# A minibinder against a DUF3597 domain

The binder covers a patch of helices and loops where acidic side chains and an arginine lie among small polar and hydrophobic residues. This surface belongs to a DUF3597 domain-containing protein from Granulibacter bethesdensis.

Target sequence: MSLFNSIVDKIVHYASNLVSGAKADPASAKPEPGETSTASSGAVSGTGSSLQSVDIGATLSRLAEQHGQGLNWQSSIVDLLKLLGLDSSLQARQTLANELNVHAGEAGSAEQNIALHQAVVQKLAAHGGKWPG

Starting binder, 81 residues: SLRARTLALIEEARKQPDMDLVRELLEEMAKAIARGASDGTVRRIKRRILSVLERDERVFKRVGSPYYREAREMRGKVRAL

Every structure and outcome here comes from computation, with nothing measured. Each variant is built from the running best, initially the starting binder, and compared with it.

## Charged and polar contacts

Q: What happens when R48N and R55D in binder helix 3 are combined with Y67H in helix 4?

A: The variant underperforms in silico. Originally, Arg48 forms a salt bridge with target Glu106, Arg55 pairs with Glu106 and Glu111, and Tyr67 hydrogen-bonds to target Asn72 and Asp79. The variant cannot be placed reliably. Removing positive charge beside glutamates plausibly hurts, but no swap is isolated.

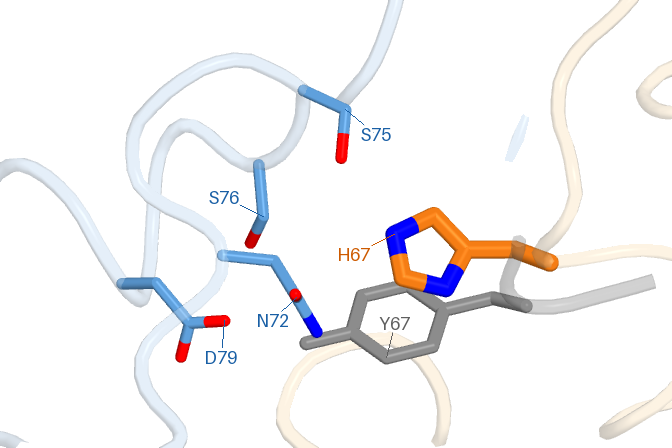
Y67H, laid onto the earlier pose, with the old side chain gray, the new one orange and target Asn72, Ser75, Ser76 and Asp79 blue. Only one of the repeated predictions is pictured each time, with dashes for its possible hydrogen bonds; only those that persist from model to model count as bonds in the text.

Q: How does D18V, in the loop before binder helix 2, fare?

A: Predicted affinity decreases. Asp18 hydrogen-bonds to target Ser76 and Asn113, which a valine side chain cannot do. That may explain why the variant's position is uncertain.

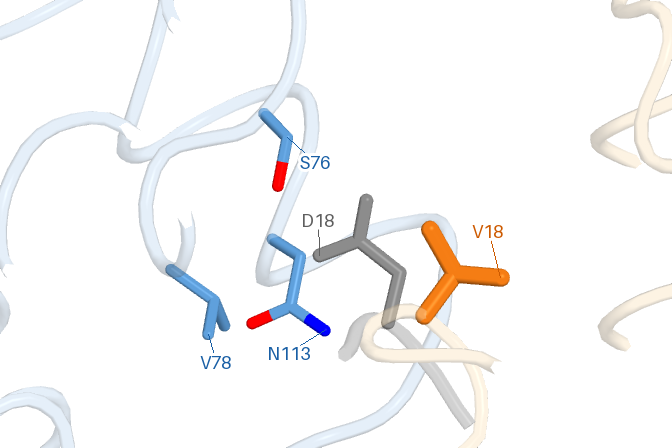
D18V near target Ser76, Val78 and Asn113.

Q: What about the loop swaps P17I and D18L, together with Y67H?

A: This variant ranks worse. Pro17 rests against target Val78 and Asp79, while Asp18 and Tyr67 supply hydrogen bonds. No dependable binding arrangement emerges after the swaps. Losing proline's rigidity or either polar group could contribute.

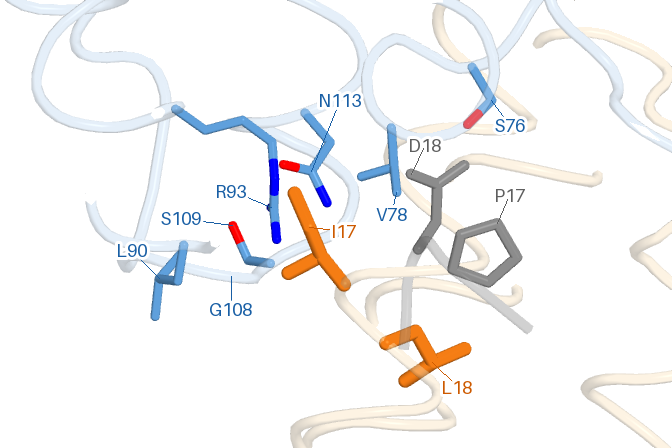
P17I and D18L, laid onto the earlier pose, near target Ser76, Val78 and Asn113.

Q: What do R55N, D56I and V63G do in binder helix 3?

A: Their predicted effect is negative. The swaps remove the charge facing target Glu106 and Glu111, alter the side chain against Ala110 and strip away the one against Ile114. Glycine may also loosen the helix. The new contacts are unresolved, and the causes cannot be separated.

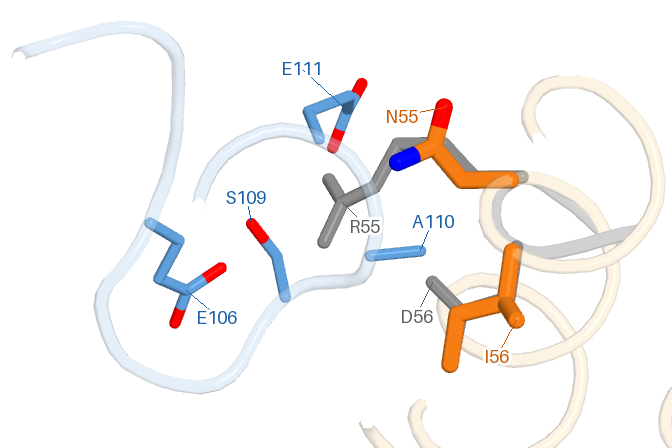
R55N and D56I, laid onto the earlier pose, near target Glu106, Ala110 and Glu111.

Q: How does D56W alone compare?

A: It is predicted to destabilize the complex. Asp56 sits against target Ala110, where tryptophan may be too bulky, although the variant's model is too uncertain to show a clash.

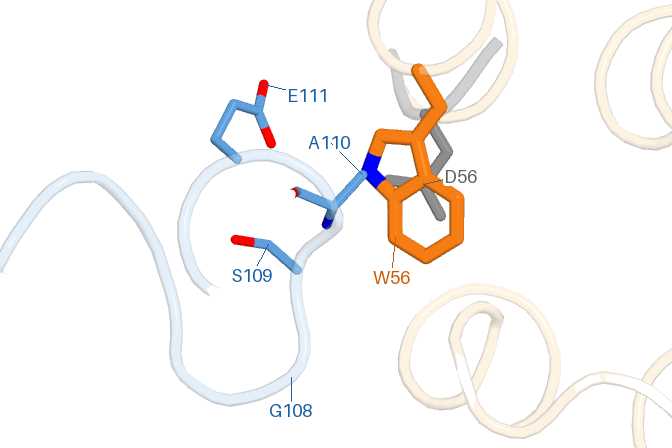
D56W near target Ser109, Ala110 and Glu111.

Q: What follows from D20Q in binder helix 2?

A: The variant ranks worse. Asp20 makes a salt bridge with target Arg93, and with glutamine there is no trustworthy placement. Glutamine is polar but neutral, so the charge probably matters. The starting binder remains the running best.

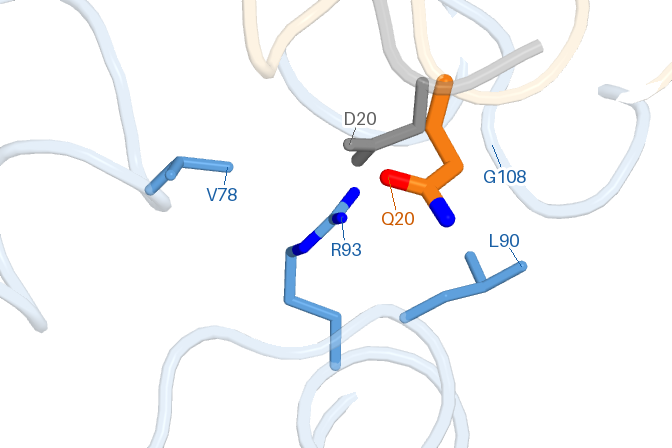
D20Q near target Leu90, Arg93 and Gly108.

## The faces of helices 2 and 3

Q: What does F60L do in binder helix 3?

A: Predicted affinity increases greatly, and this variant becomes the running best. Like phenylalanine, Leu60 lies against target Ala110 and Ile114. Elsewhere, binder Asp18 gains contact with Ala110, and Asp20 with Leu90 and Gly108. Asp18 gives up its hydrogen bond to Ser76, and binder Val59 leaves Ala110. The smaller side chain may let the binder settle more snugly.

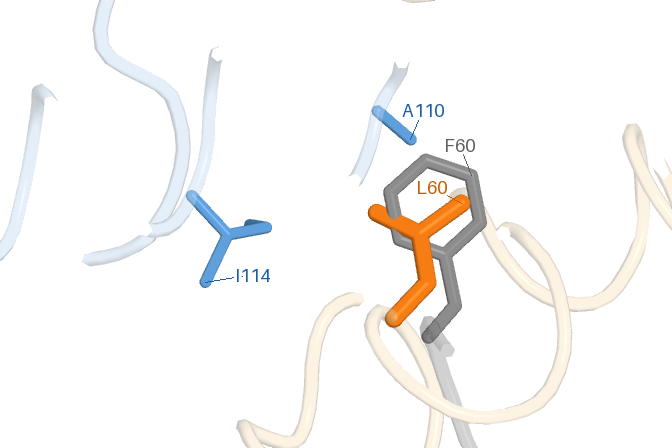
F60L beside target Ala110 and Ile114.

Q: How does L21H in binder helix 2 fare?

A: It outperforms the running best in silico and is carried forward. His21 keeps leucine's contacts with target Glu106 and Ser109 and the backbone hydrogen bond to Gly108, though it no longer nestles against that glycine. Binder Pro17 gains a backbone hydrogen bond to Asn113, while Arg48 loses its salt bridge with Glu106. A ring with a polar edge may suit this polar loop.

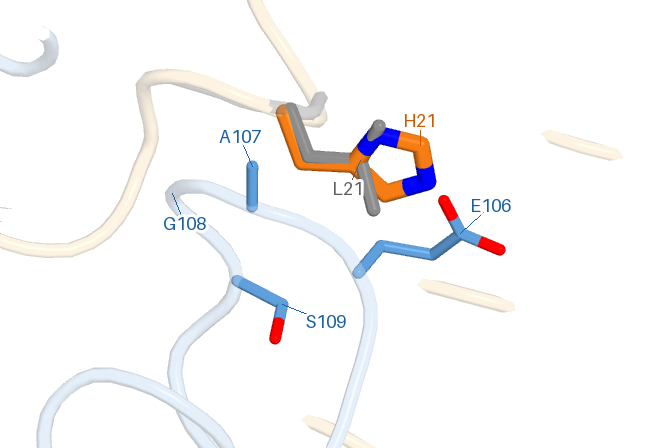
L21H beside target Glu106, Gly108 and Ser109.

## Around helix 4

Q: What is the effect of S65Q, in the loop before binder helix 4?

A: The variant ranks far worse and is discarded. Ser65 only grazes target Ser75, and the glutamine variant finds no clear placement. So faint a contact does not explain the result, though the loop may need a small residue.

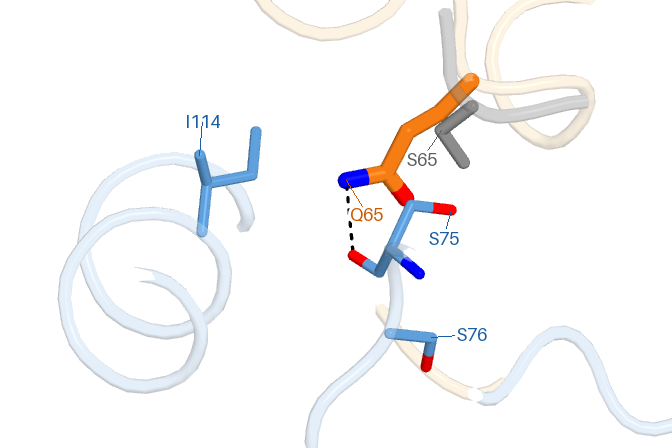
S65Q near target Ser75, Ser76 and Ile114.

Q: And Y67Q, within helix 4?

A: Its predicted effect is strongly negative. Tyr67 both lies against and hydrogen-bonds to target Asn72 and Asp79, whereas Gln67 merely brushes Ser76 and Asp79. Binder Pro17 and Asp18 also lose their hydrogen bonds to Asn113, and new contacts from His21, Asp56 and Val59 apparently cannot compensate. Tyrosine's broad ring and hydroxyl seem hard to replace.

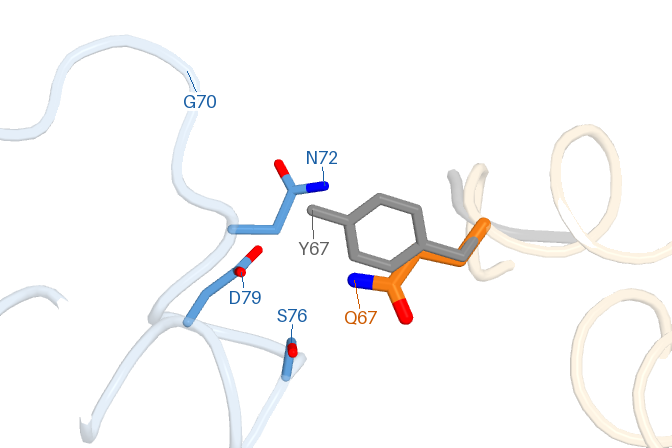
Y67Q near target Asn72, Ser76 and Asp79.

## Across the helical face and its adjoining loop

Q: What happens with V59L in binder helix 3?

A: The swap is predicted to stabilize the complex and joins the running best. Val59 touches target Ile114 in the preceding design, while Leu59 lies against Glu111. The backbone hydrogen bond to target Gly108 passes from binder His21 to Asp20. Leucine may reach the glutamate's carbon chain more easily, and it generally suits helices better than valine.

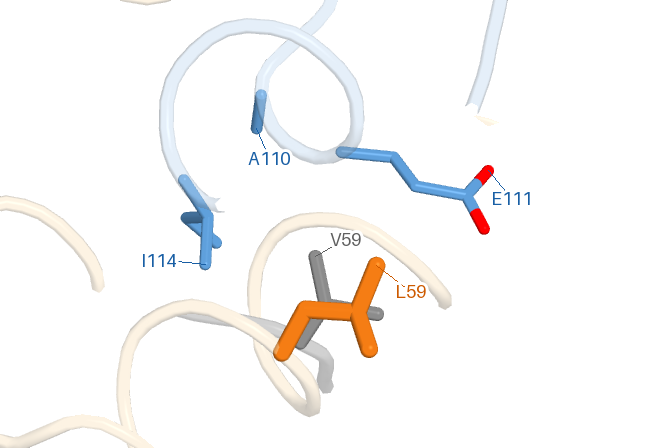
V59L near target Ala110, Glu111 and Ile114.

Q: How does R55N fare alongside P66M and Y67S in binder helix 4?

A: Predicted affinity decreases sharply. Beforehand, Arg55 pairs with target Glu111, Pro66 touches Asn72, and Tyr67 engages Asn72, Ser76 and Asp79. Afterward, the binder's position is indeterminate. Losing the tyrosine fits the Y67Q result, but the other swaps may contribute.

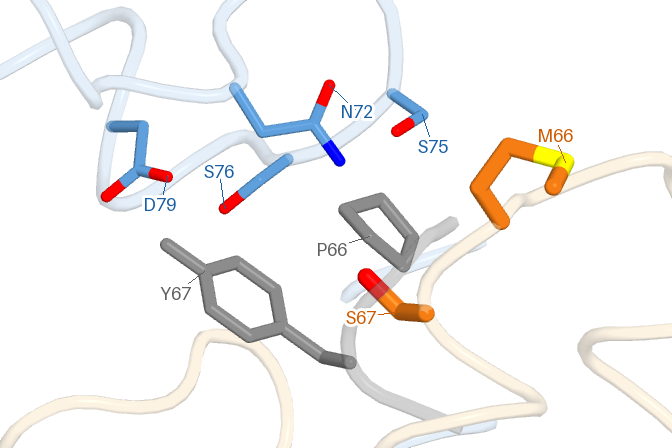
Y67S and P66M near target Asn72, Ser76 and Asp79.

Q: What about H21Y and R23A in binder helix 2, with K61R in helix 3?

A: The variant ranks better, and all these swaps are kept. Tyr21 retains histidine's contacts with target Glu106 and Ser109 and regains the backbone hydrogen bond to Gly108. Binder positions 23 and 61 have no lasting target contact before or after. Tyrosine is therefore a plausible contributor, though its effect is not isolated.

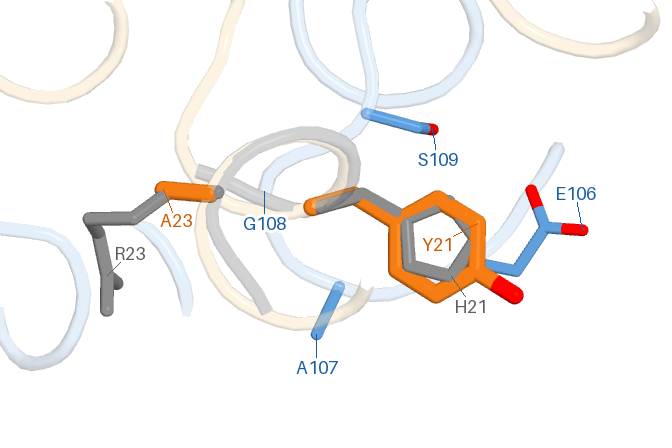
H21Y and R23A, shown with target Glu106, Gly108 and Ser109.

Q: What does R55H do in binder helix 3?

A: It underperforms in silico by a wide margin. Arg55 forms a salt bridge with target Glu106 in the running best, but His55 only skims Glu111. Binder Leu59 gains contact with Ile114, and Asp20 loses Leu90. Shorter and mostly neutral, histidine probably lacks the reach and charge these glutamates favor.

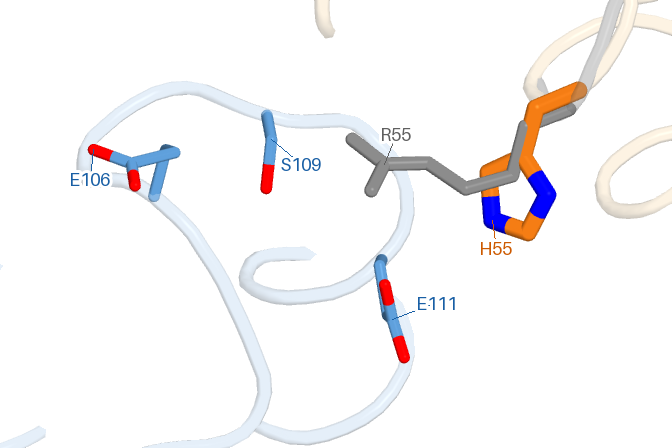
R55H near target Glu106, Ser109 and Glu111.

Q: How does the binder loop swap D18M compare?

A: The variant ranks far worse. Asp18 touches target Ala110 and hydrogen-bonds to Asn113, while the methionine variant has no convincing docked structure. Together with the valine and leucine variants, this suggests a poor site for hydrophobic side chains.

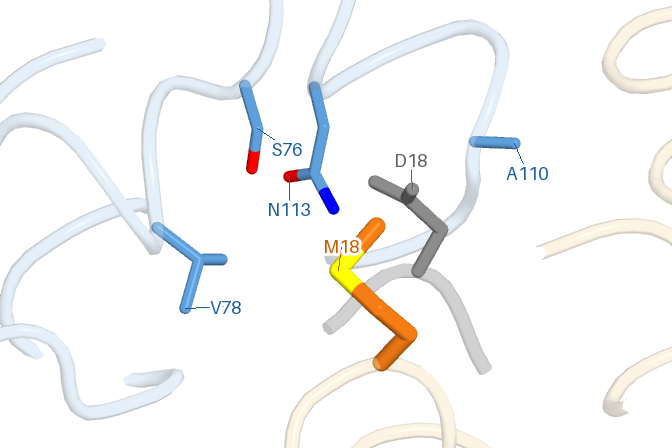
D18M near target Val78, Ala110 and Asn113.

Q: What does E70D do in binder helix 4?

A: The predicted effect is about neutral, and the running best stays as it is. Neither side chain holds a contact with the target, and the charge is preserved, so the interface probably changes little.

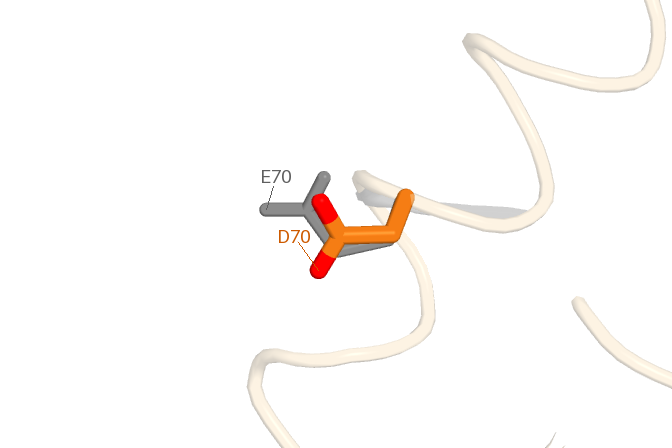
E70D, with no target residue close enough to draw.

## What this target wants from a binder

The best design overall carries L21Y, R23A, V59L, F60L and K61R. It ranks far better than the start, and its interface is predicted with confidence.

Final sequence: SLRARTLALIEEARKQPDMDYVAELLEEMAKAIARGASDGTVRRIKRRILSVLERDERLLRRVGSPYYREAREMRGKVRAL

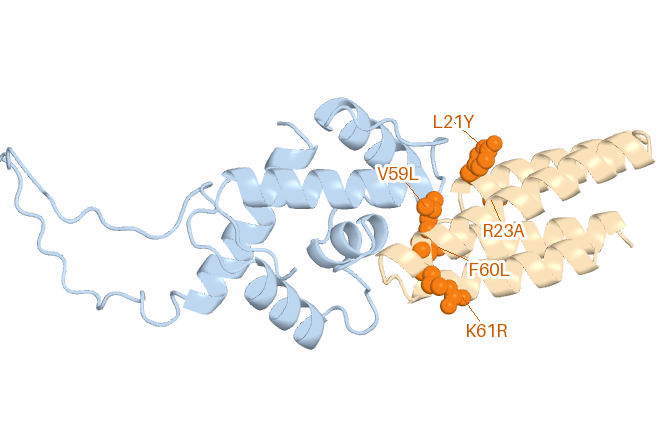
The final complex, with the target pale blue, the binder pale orange and side chains that differ from the start as orange spheres.

The predictions favor complementary charges, with binder Asp20 facing target Arg93 and binder Arg55 facing Glu106 and Glu111. They also favor hydrogen bonding from binder Asp18 to target Asn113, and from binder Tyr67 to Asn72 and Asp79.

Along binder helix 3, medium-sized aliphatic side chains are preferred: Leu60 against target Ala110 and Ile114, and Leu59 against Glu111. At binder position 21, a ring with some polarity appears to suit the target loop from Glu106 to Ser109. Binder Pro17, Val63 and Pro66 add packing, but none is tested alone.

The predictions argue against hydrophobic residues at binder position 18, giving up the charge at 20 or 55, tryptophan at 56, glutamine at 65 and replacing Tyr67.